Our target is peptide deformylase from Alphaproteobacteria bacterium 33-17.

Here is its sequence: MAVLPIVVAPDPRLKKPSENVEKMDDETKKFIADMIETMYHAEGVGLAAVQVGVHKKIITLDVSDNGDSPQVFINAELVKKSEETKSYKEGCLSFPGQYSDVIRPDTITVRYRNEAWEECELEAAGLLAVCLQHEIDHTNGIVFVDHISDMKRRIILEKLRKKYK

And here is the minibinder we start from: SEAELVERAVRVYRRVLESGKFGEMVELEFRAILNKYLRRIAEIYEEGGDEEKAEELVEEYERRMEEEREERKREEEEFEREERRGR

Predicted complex (target, then binder):
């Protein structure tokens, strides 16, 4: 397993929508293993493939207490979301050290394929729902600062531009 | 012992969480840092139990968590001041 370089904002690759995975082959399985290792190495709780420069709809996340239960979501789509919303302070491995409150649906239903290439459906609430929506956004070229005020987005992007040039 | 060092690291984690209101996602990230260090501690004991190295790792974790706490509070305070100026 390898640790992959993480793409940091304002890199335009983060804004490009990803494509569906068409099959689960050995190359894809190896890449997913590398994503999981990268997520843990970077001390993140979620990672989308675009964040390591690959525009495929692949998400890894681990919201477990012990950090030993990674979940994989392939070609994930929101099929239902609640009218009720909640605010969470969100961060992202591609926006190091930056956090902002984001309002999202409180509960969601996600349709996806797992690592075994099986079709799955999951109803999620709480932190899992926030993390899934955050990562699904990445697969559509949407980042968490797209959900906040223009002023705060500009401040965050300017800080990152100065720090990581 | 491994159990004592694990308990020490967990106490630091809890103390940091109690020191502020970081939000659930930030707190989950703090947990991810803890879990990474707990795995490194476990690896040391599996490889022969170099107690001194494990203690140094816990001390590194303690410093790291205090730095993370201070950095996030400082950046939040600076951002709030800028936002109040209307820019």
């Amino acid at each position: 397993m390898a640790v992959l370089p993480i793409v940091v904002a304002p890199d335009p690759r983060l804004k490009k929508p990803s494509e569906n995975v068409e099959k689960m082959d050995d190359e894809t399985k190896k890449f997913i293993a590398d994503m999981i290792e990268t997520m843990y190495h970077a001390e993140g709780v979620g990672l989308a493939a675009v964040q390591v420069g690959v525009h495929k709809k692949i998400i890894t996340l681990d919201v477990s207490d012990n950090g030993d239960s990674p979940q994989v979501f392939i070609n994930a789509e929101l099929v239902k979301k609640s009218e009720e919303t909640k605010s969470y302070k969100e961060g992202c491995l591609s926006f190091p050290g930056q956090y902002s409150d984001v309002i999202r649906p409180d509960t969601i239903t996600v349709r996806y394929r797992n690592e075994a290439w099986e079709e799955c459906e999951l109803e999620a609430a709480g932190l899992l729902a926030v993390c899934l929506q955050h990562e699904i956004d990445h697969t559509n070229g949407i980042v968490f600062v797209d959900h906040i005020s223009d002023m705060k987005r500009r401040i965050i992007l300017e800080k990152l531009r100065k720090k990581y040039k | 012992s491994e159990a004592e060092l694990v308990e020490r690291a967990v106490r630091v984690y809890r103390r940091v969480l109690e020191s502020g209101k970081f939000g659930e996602m930030v707190e989950l990230e703090f947990r991810a840092i803890l879990n990474k260090y707990l795995r490194r501690i476990a690896e040391i004991y599996e490889e022969g139990g170099d107690e001194e190295k494990a203690e140094e790792l816990v001390e590194e974790y303690e410093r790291r968590m205090e730095e993370e706490r201070e950095e996030r509070k400082r950046e939040e305070e600076e951002f709030e001041r800028e936002e109040r100026r209307g820019r």

Nothing is measured in a lab: every structure and every outcome is a computed prediction.

Our first trial is Ala32Gly, in the binder's second helix, where the alanine rests against the target's Glu43. The predicted consequence is weakened binding. Glycine only grazes the target's Glu43 and Val45, and nearby contacts shuffle, with the binder's Arg31 and Asn35 losing their hydrogen bonds to the backbone of target Asp65. The methyl group probably provides a useful fit, and glycine also tends to loosen a helix. The starting design remains our reference, the running best against which we judge each trial.

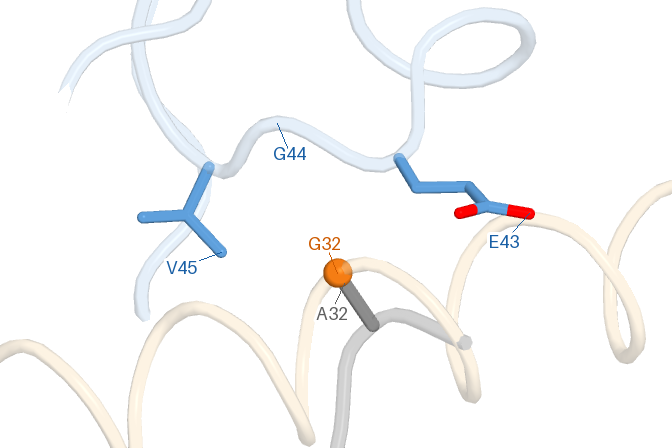
Ala32Gly near the target's Glu43, Gly44 and Val45, with the old side chain in gray, the new one in orange and target residues in blue. Only one of the repeated predictions is pictured each time, with dashes for its possible hydrogen bonds; the text counts only contacts that most of the models share.

Next comes Glu75Leu + Phe79Lys, both in the third helix. Glu75 just brushes the target's Gly97, Gln98 and Lys159, while Phe79 lies against its Lys152 and Ile155. Predicted engagement of the target wanes sharply. The variant has no reliable placement, so we cannot read new contacts. Putting a positive charge beside a target lysine could be costly, but this trial cannot separate the two edits.

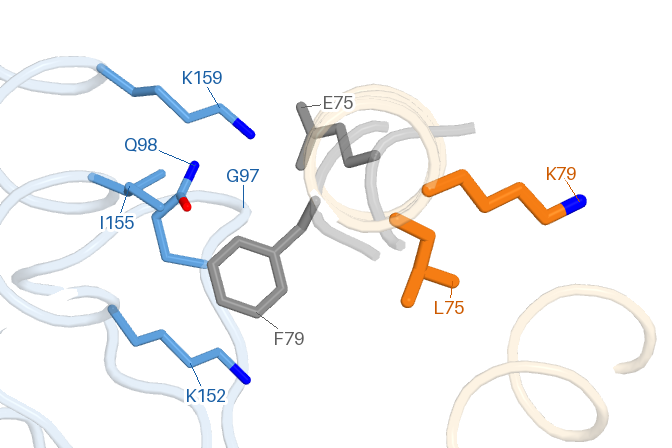
Glu75Leu + Phe79Lys overlaid on the reference pose, with the target's Gln98, Lys152, Ile155 and Lys159.

Back in the second helix, we try Glu29Gln, where the glutamate hydrogen-bonds to the target's Tyr99. Here's the takeaway: predicted binding holds about steady. Glutamine makes only glancing contact with the target's Glu43, Val45 and Tyr99, suggesting that neither the charge nor that hydrogen bond contributes much. We keep the reference.

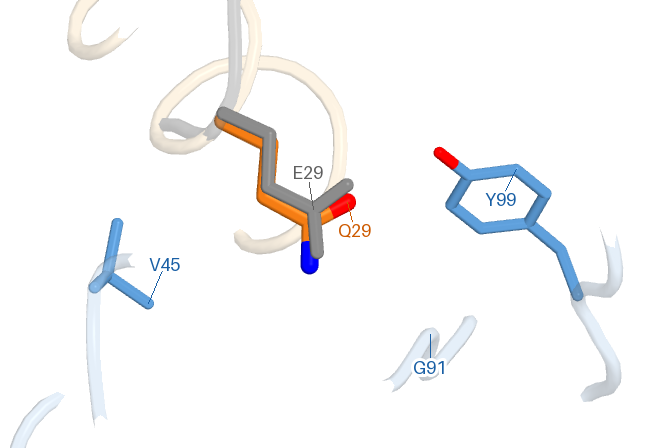
Glu29Gln beside the target's Val45, Gly91 and Tyr99.

Now take Glu24Val, near the start of that helix, where the glutamate leans on the target's Tyr88 and Leu127. For complex formation, the prediction is a large loss. Valine still touches the same residues, so the contacts don't explain it. One possibility is that the helix suffers, since glutamate suits a helix's first turn and the branched valine is a poorer helix former.

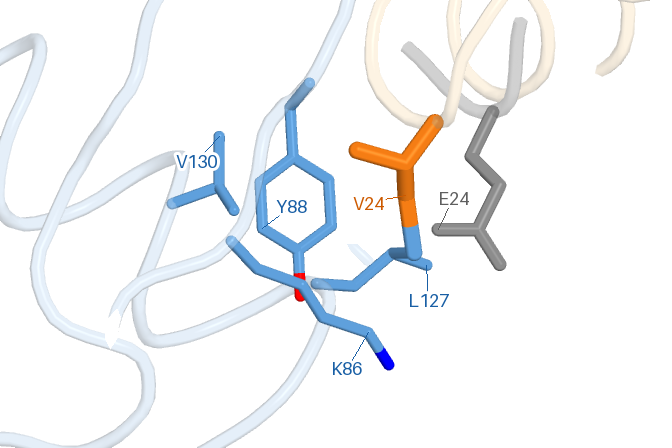
Glu24Val with the target's Lys86, Tyr88, Leu127 and Val130.

One residue along is Met25Gln. The methionine sits against the target's Glu90. Applied to this binder, the edit is predicted to be highly detrimental, and the complex no longer settles into a trustworthy arrangement. Glutamine is about as long as methionine but polar, so I infer that this spot needs a greasy side chain.

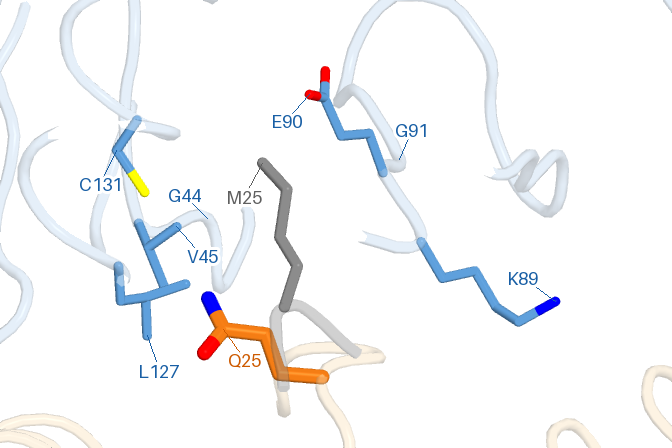
Met25Gln overlaid on the reference pose, among the target's Val45, Glu90, Leu127 and Cys131.

Met25Phe replaces that same methionine, with its contact to the target's Glu90. The expected consequence is preserved binding. The ring nestles among the target's Val45, Glu90, Gly91, Leu127 and Cys131. Together with the glutamine result, this suggests that hydrophobic character matters more here than exact shape. The extra contacts bring no clear advantage, and methionine stays.

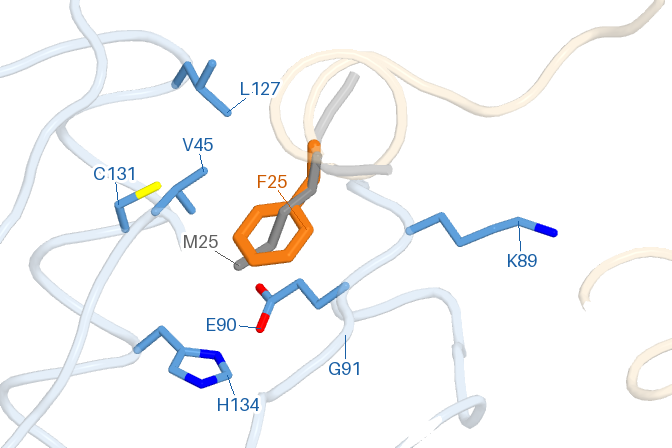
Met25Phe among the target's Val45, Glu90, Gly91, Leu127 and Cys131.

We turn to Arg31Gln, midway along the second helix. The arginine donates a hydrogen bond to the backbone of Asp65, in a target loop. Modelled engagement falls away steeply, leaving no dependable pose to inspect. Glutamine can donate hydrogen bonds too, but it may lack the reach and positive charge that suit this acidic spot.

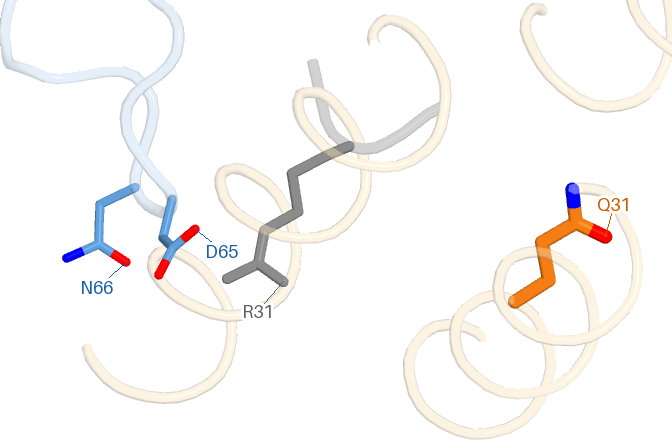
Arg31Gln overlaid on the reference pose, beside the target's Asp65 and Asn66.

The next trial is Phe22Tyr + Ala32Leu. Phe22, in the loop before the second helix, skims the target's Lys89, and Ala32 rests on its Glu43. The takeaway is that predicted binding deteriorates badly, and the binder's position becomes uncertain. Leucine may be too bulky for the alanine's space, although the tyrosine's added hydroxyl could also be responsible.

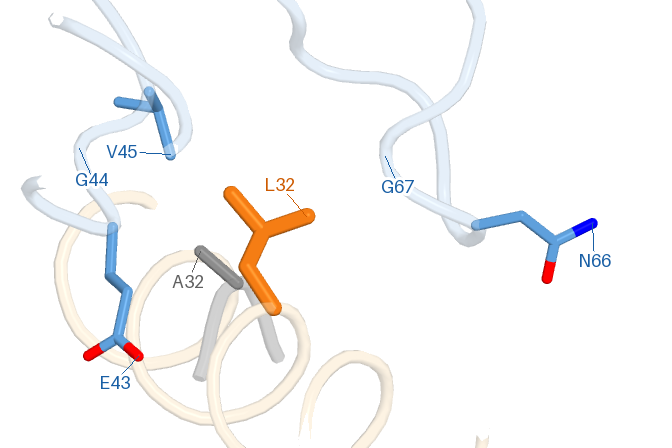
Ala32Leu near the target's Glu43, Gly44, Val45 and Asn66.

Over in the third helix, consider Arg72Phe. The arginine both lies against the target's Tyr99 and hydrogen-bonds to it. For complex formation, the computed result is a gain. Phenylalanine contacts the target's Tyr99 and Lys89. Elsewhere, the binder's Met25 trades target Glu90 for Cys131, and its Glu29 loses the hydrogen bond to Tyr99. A ring probably suits the tyrosine and the lysine's hydrocarbon stem, and it removes a positive charge near that lysine. This design becomes the reference.

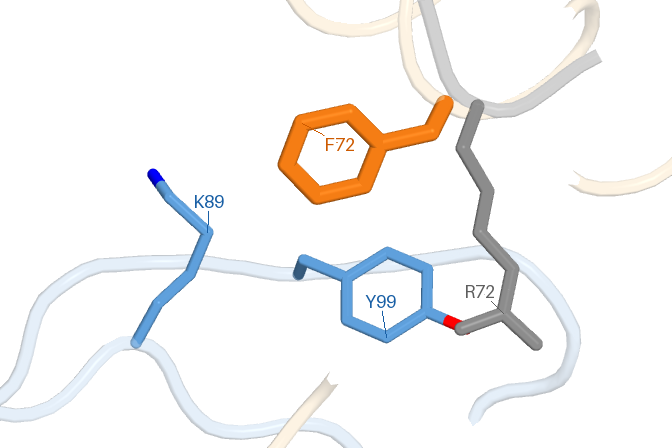
Arg72Phe with the target's Lys89 and Tyr99.

Now we try Glu75Leu by itself. In the new reference, this glutamate forms a salt bridge with the target's Lys159. The edit is predicted to be strongly detrimental to binding, and no convincing complex emerges. Leucine cannot make the salt bridge, and in this setting, apparently, nothing compensates.

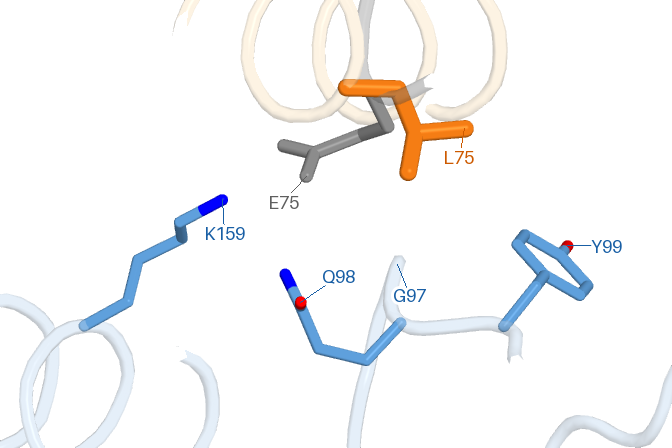
Glu75Leu overlaid on the reference pose, near the target's Gly97, Gln98, Tyr99 and Lys159.

Leu17Met takes us to the first helix, where the leucine has no lasting contact with the target. The predicted consequence is strengthened binding. Methionine stays clear of the target too, while the binder's Glu24 slips off target Leu127 and its Met25 off Tyr88. These contacts don't account for the gain, which might come from how the binder's own helices fit together. Met17 joins Phe72 in the reference.

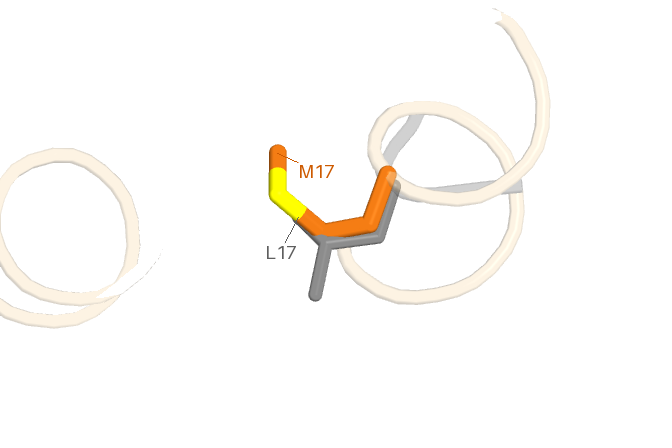
Leu17Met, with no target residue close enough to be drawn.

Next is Gly23Asp + Glu75Leu. Gly23, in the loop before the second helix, has no consistent target contact, and Glu75 pairs with the target's Lys159. Predicted engagement drops heavily. Asp23 touches the target's Lys89 and hydrogen-bonds to its backbone, but also comes near the like-charged Asp101. Leu75 hardly reaches the target, and the binder's Asn35 lets go of target Asp65 and Asn66. Charge repulsion and the missing salt bridge may both contribute.

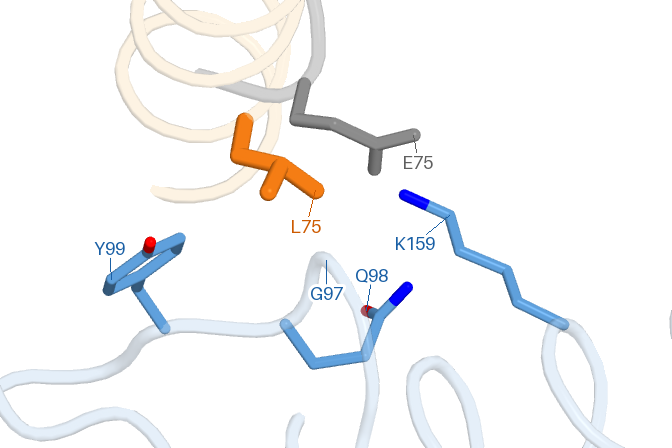
Glu75Leu beside the target's Gly97, Gln98, Tyr99 and Lys159.

With Arg64Thr, in the third helix, we replace an arginine that forms a salt bridge to the target's Glu43. Here's the takeaway: expected binding gets much worse. Threonine makes no sustained contact with the target. Being short and uncharged, it presumably cannot replace a long, positive side chain reaching across to that glutamate.

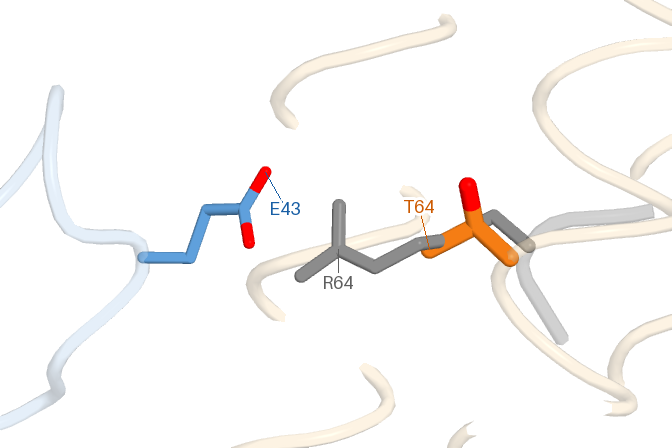
Arg64Thr and the target's Glu43.

Now for Phe79Lys on its own. In the reference, the ring lies against the target's Lys152. The predicted effect on complex formation is a large loss. The new lysine ends up near the target's Lys89, positive against positive. We have probably paid twice, giving up hydrophobic packing and adding repulsion on a lysine-rich surface.

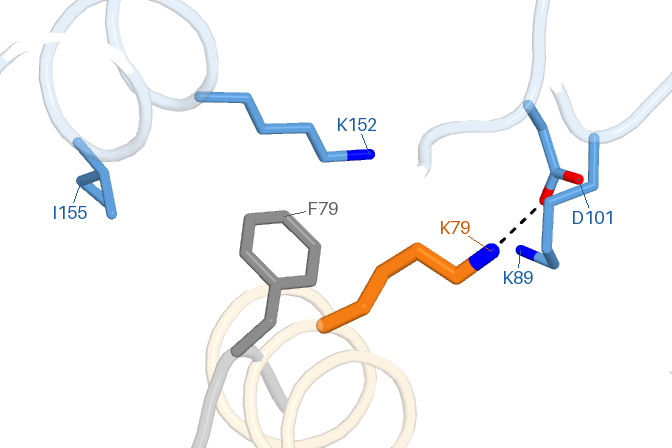
Phe79Lys with the target's Lys89, Asp101, Lys152 and Ile155.

We revisit the start of the second helix with Glu24Leu. The glutamate now only brushes the target's Lys86, Tyr88 and Leu127. Applied here, the edit is predicted to be very harmful to binding. Yet leucine packs against target Tyr88, and the binder's Met25 picks up target Glu90 and His134. Leucine forms helices well, so valine's branching cannot explain both losses at this position. What the two edits share is removal of a negative charge, which may help through the nearby Lys86 or by stabilizing the helix's first turn.

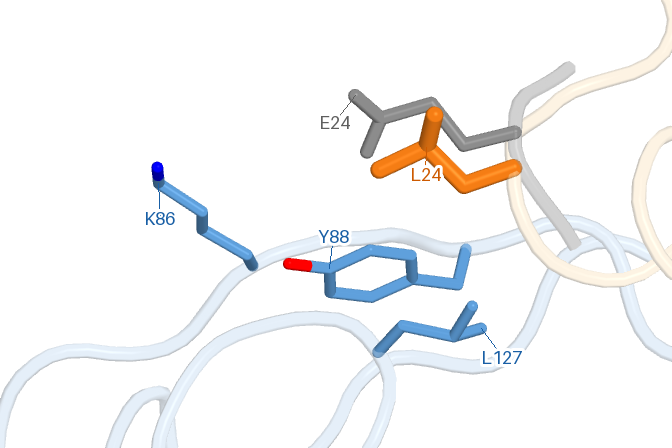
Glu24Leu near the target's Lys86, Tyr88 and Leu127.

Further along that helix comes Ile33Tyr. The isoleucine sits against the target's Glu43. The computed consequence is greatly weakened binding, with no credible docked arrangement. My guess is that tyrosine is too large for a space already crowded by the binder's Ala32 and Lys36.

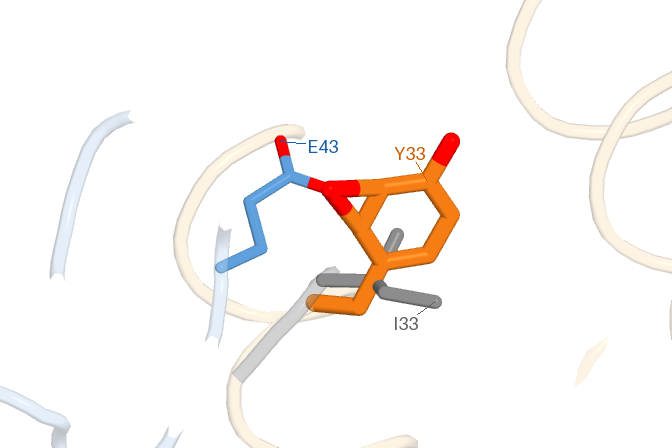
Ile33Tyr next to the target's Glu43.

Our next trial is Glu29Tyr + Glu75Leu. In the reference, Glu29 touches the target's Val45, and Glu75 holds its salt bridge to Lys159. Predicted engagement of the target intensifies. Tyr29 fits against the target's Val45, Glu90, Gly91 and Tyr99, and hydrogen-bonds to the Gly91 backbone. Leu75 now lies against the target's Gln98, Tyr99 and Lys159. The binder's Met25 also regains target Tyr88, its Glu78 reaches Ile155, and its Phe79 reaches Ile156.

Why does leucine fit now, when it accompanied losses before? Perhaps tyrosine, which offers both a broad ring and a hydrogen bond, seats the binder so that leucine can pack. We have no trial of Glu29Tyr alone, so we cannot say whether Leu75 helps or is merely tolerated. Both edits enter the reference.

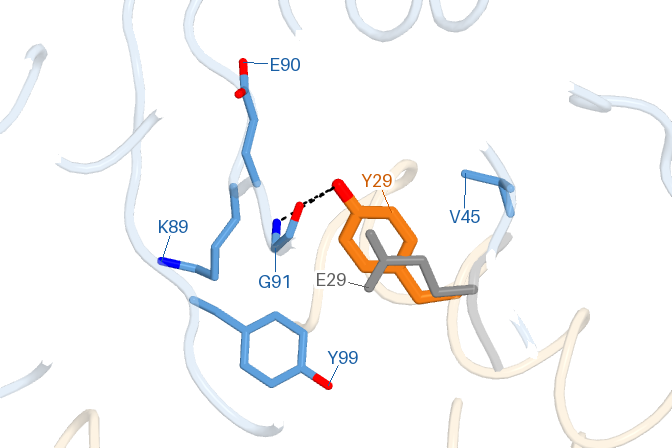
Glu29Tyr among the target's Val45, Glu90, Gly91 and Tyr99.

Then we try Arg64Lys + Glu71Leu, both in the third helix. Arg64 forms a salt bridge with the target's Glu43, and Glu71 forms one with its Lys163. The takeaway is that predicted binding deteriorates severely. Lys64 keeps its bridge, whereas Leu71 gives up the charge pair and touches target Gly97. Further along, the binder's Leu75, Glu78 and Glu83 lose their packing against target Lys159, Ile155 and Met151, respectively. That pattern makes Glu71Leu the likelier cause, though neither edit is tested alone. We keep the reference.

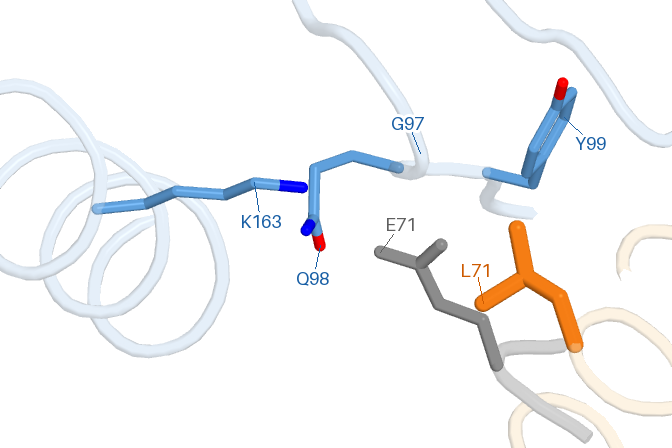
Glu71Leu with the target's Gly97, Gln98, Tyr99 and Lys163.

The best design overall therefore carries Leu17Met + Glu29Tyr + Arg72Phe + Glu75Leu. It is predicted to bind far better than the starting design, with a confidently modelled interface.

Here is its sequence: SEAELVERAVRVYRRVMESGKFGEMVELYFRAILNKYLRRIAEIYEEGGDEEKAEELVEEYERRMEEEREEFKRLEEEFEREERRGR

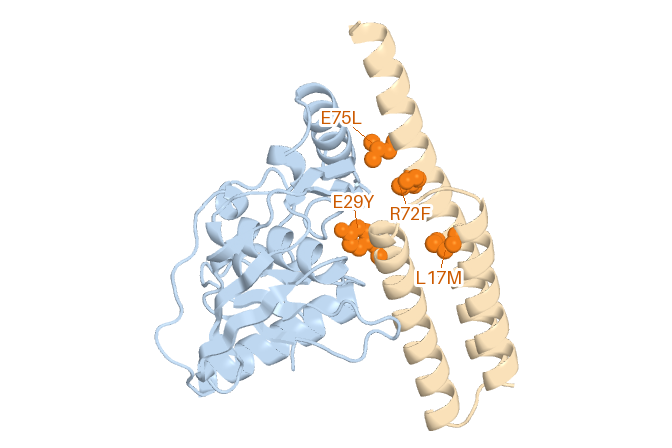
The whole final complex, with the target in pale blue, the binder in pale orange and the side chains that differ from the start as orange spheres.

So what does this target want from a binder? The predictions favor a hydrophobic and aromatic center. Binder position 25 takes methionine or phenylalanine, near the target's Leu127 and Cys131. Phe72 covers the target's Lys89 and Tyr99, and Phe79 lies on its Lys152, Ile155 and Ile156. Tyr29, reaching the backbone of target Gly91, is favored together with Leu75. Away from the interface, methionine is preferred to leucine at binder position 17.

Around that center, the predictions favor long, complementary charged side chains. The binder's Arg31 reaches the backbone of target Asp65, and its Arg64 and Lys36 pair with Glu43, though Lys36 is never varied. Glutamate is preferred at binder position 24, and probably at 71, opposite target Lys163. Close to target Glu43, the binder's Ala32 and Ile33 seem best left at their present sizes.

The predictions argue against a polar side chain at binder position 25, a positive charge at 79, glycine at 32, a large ring at 33, and shorter, neutral replacements for the arginines at 31 and 64. They also warn against trading glutamates for hydrophobic residues simply to add packing. That swap loses in both trials at position 24, and at 75 it is favored only in the company of Tyr29.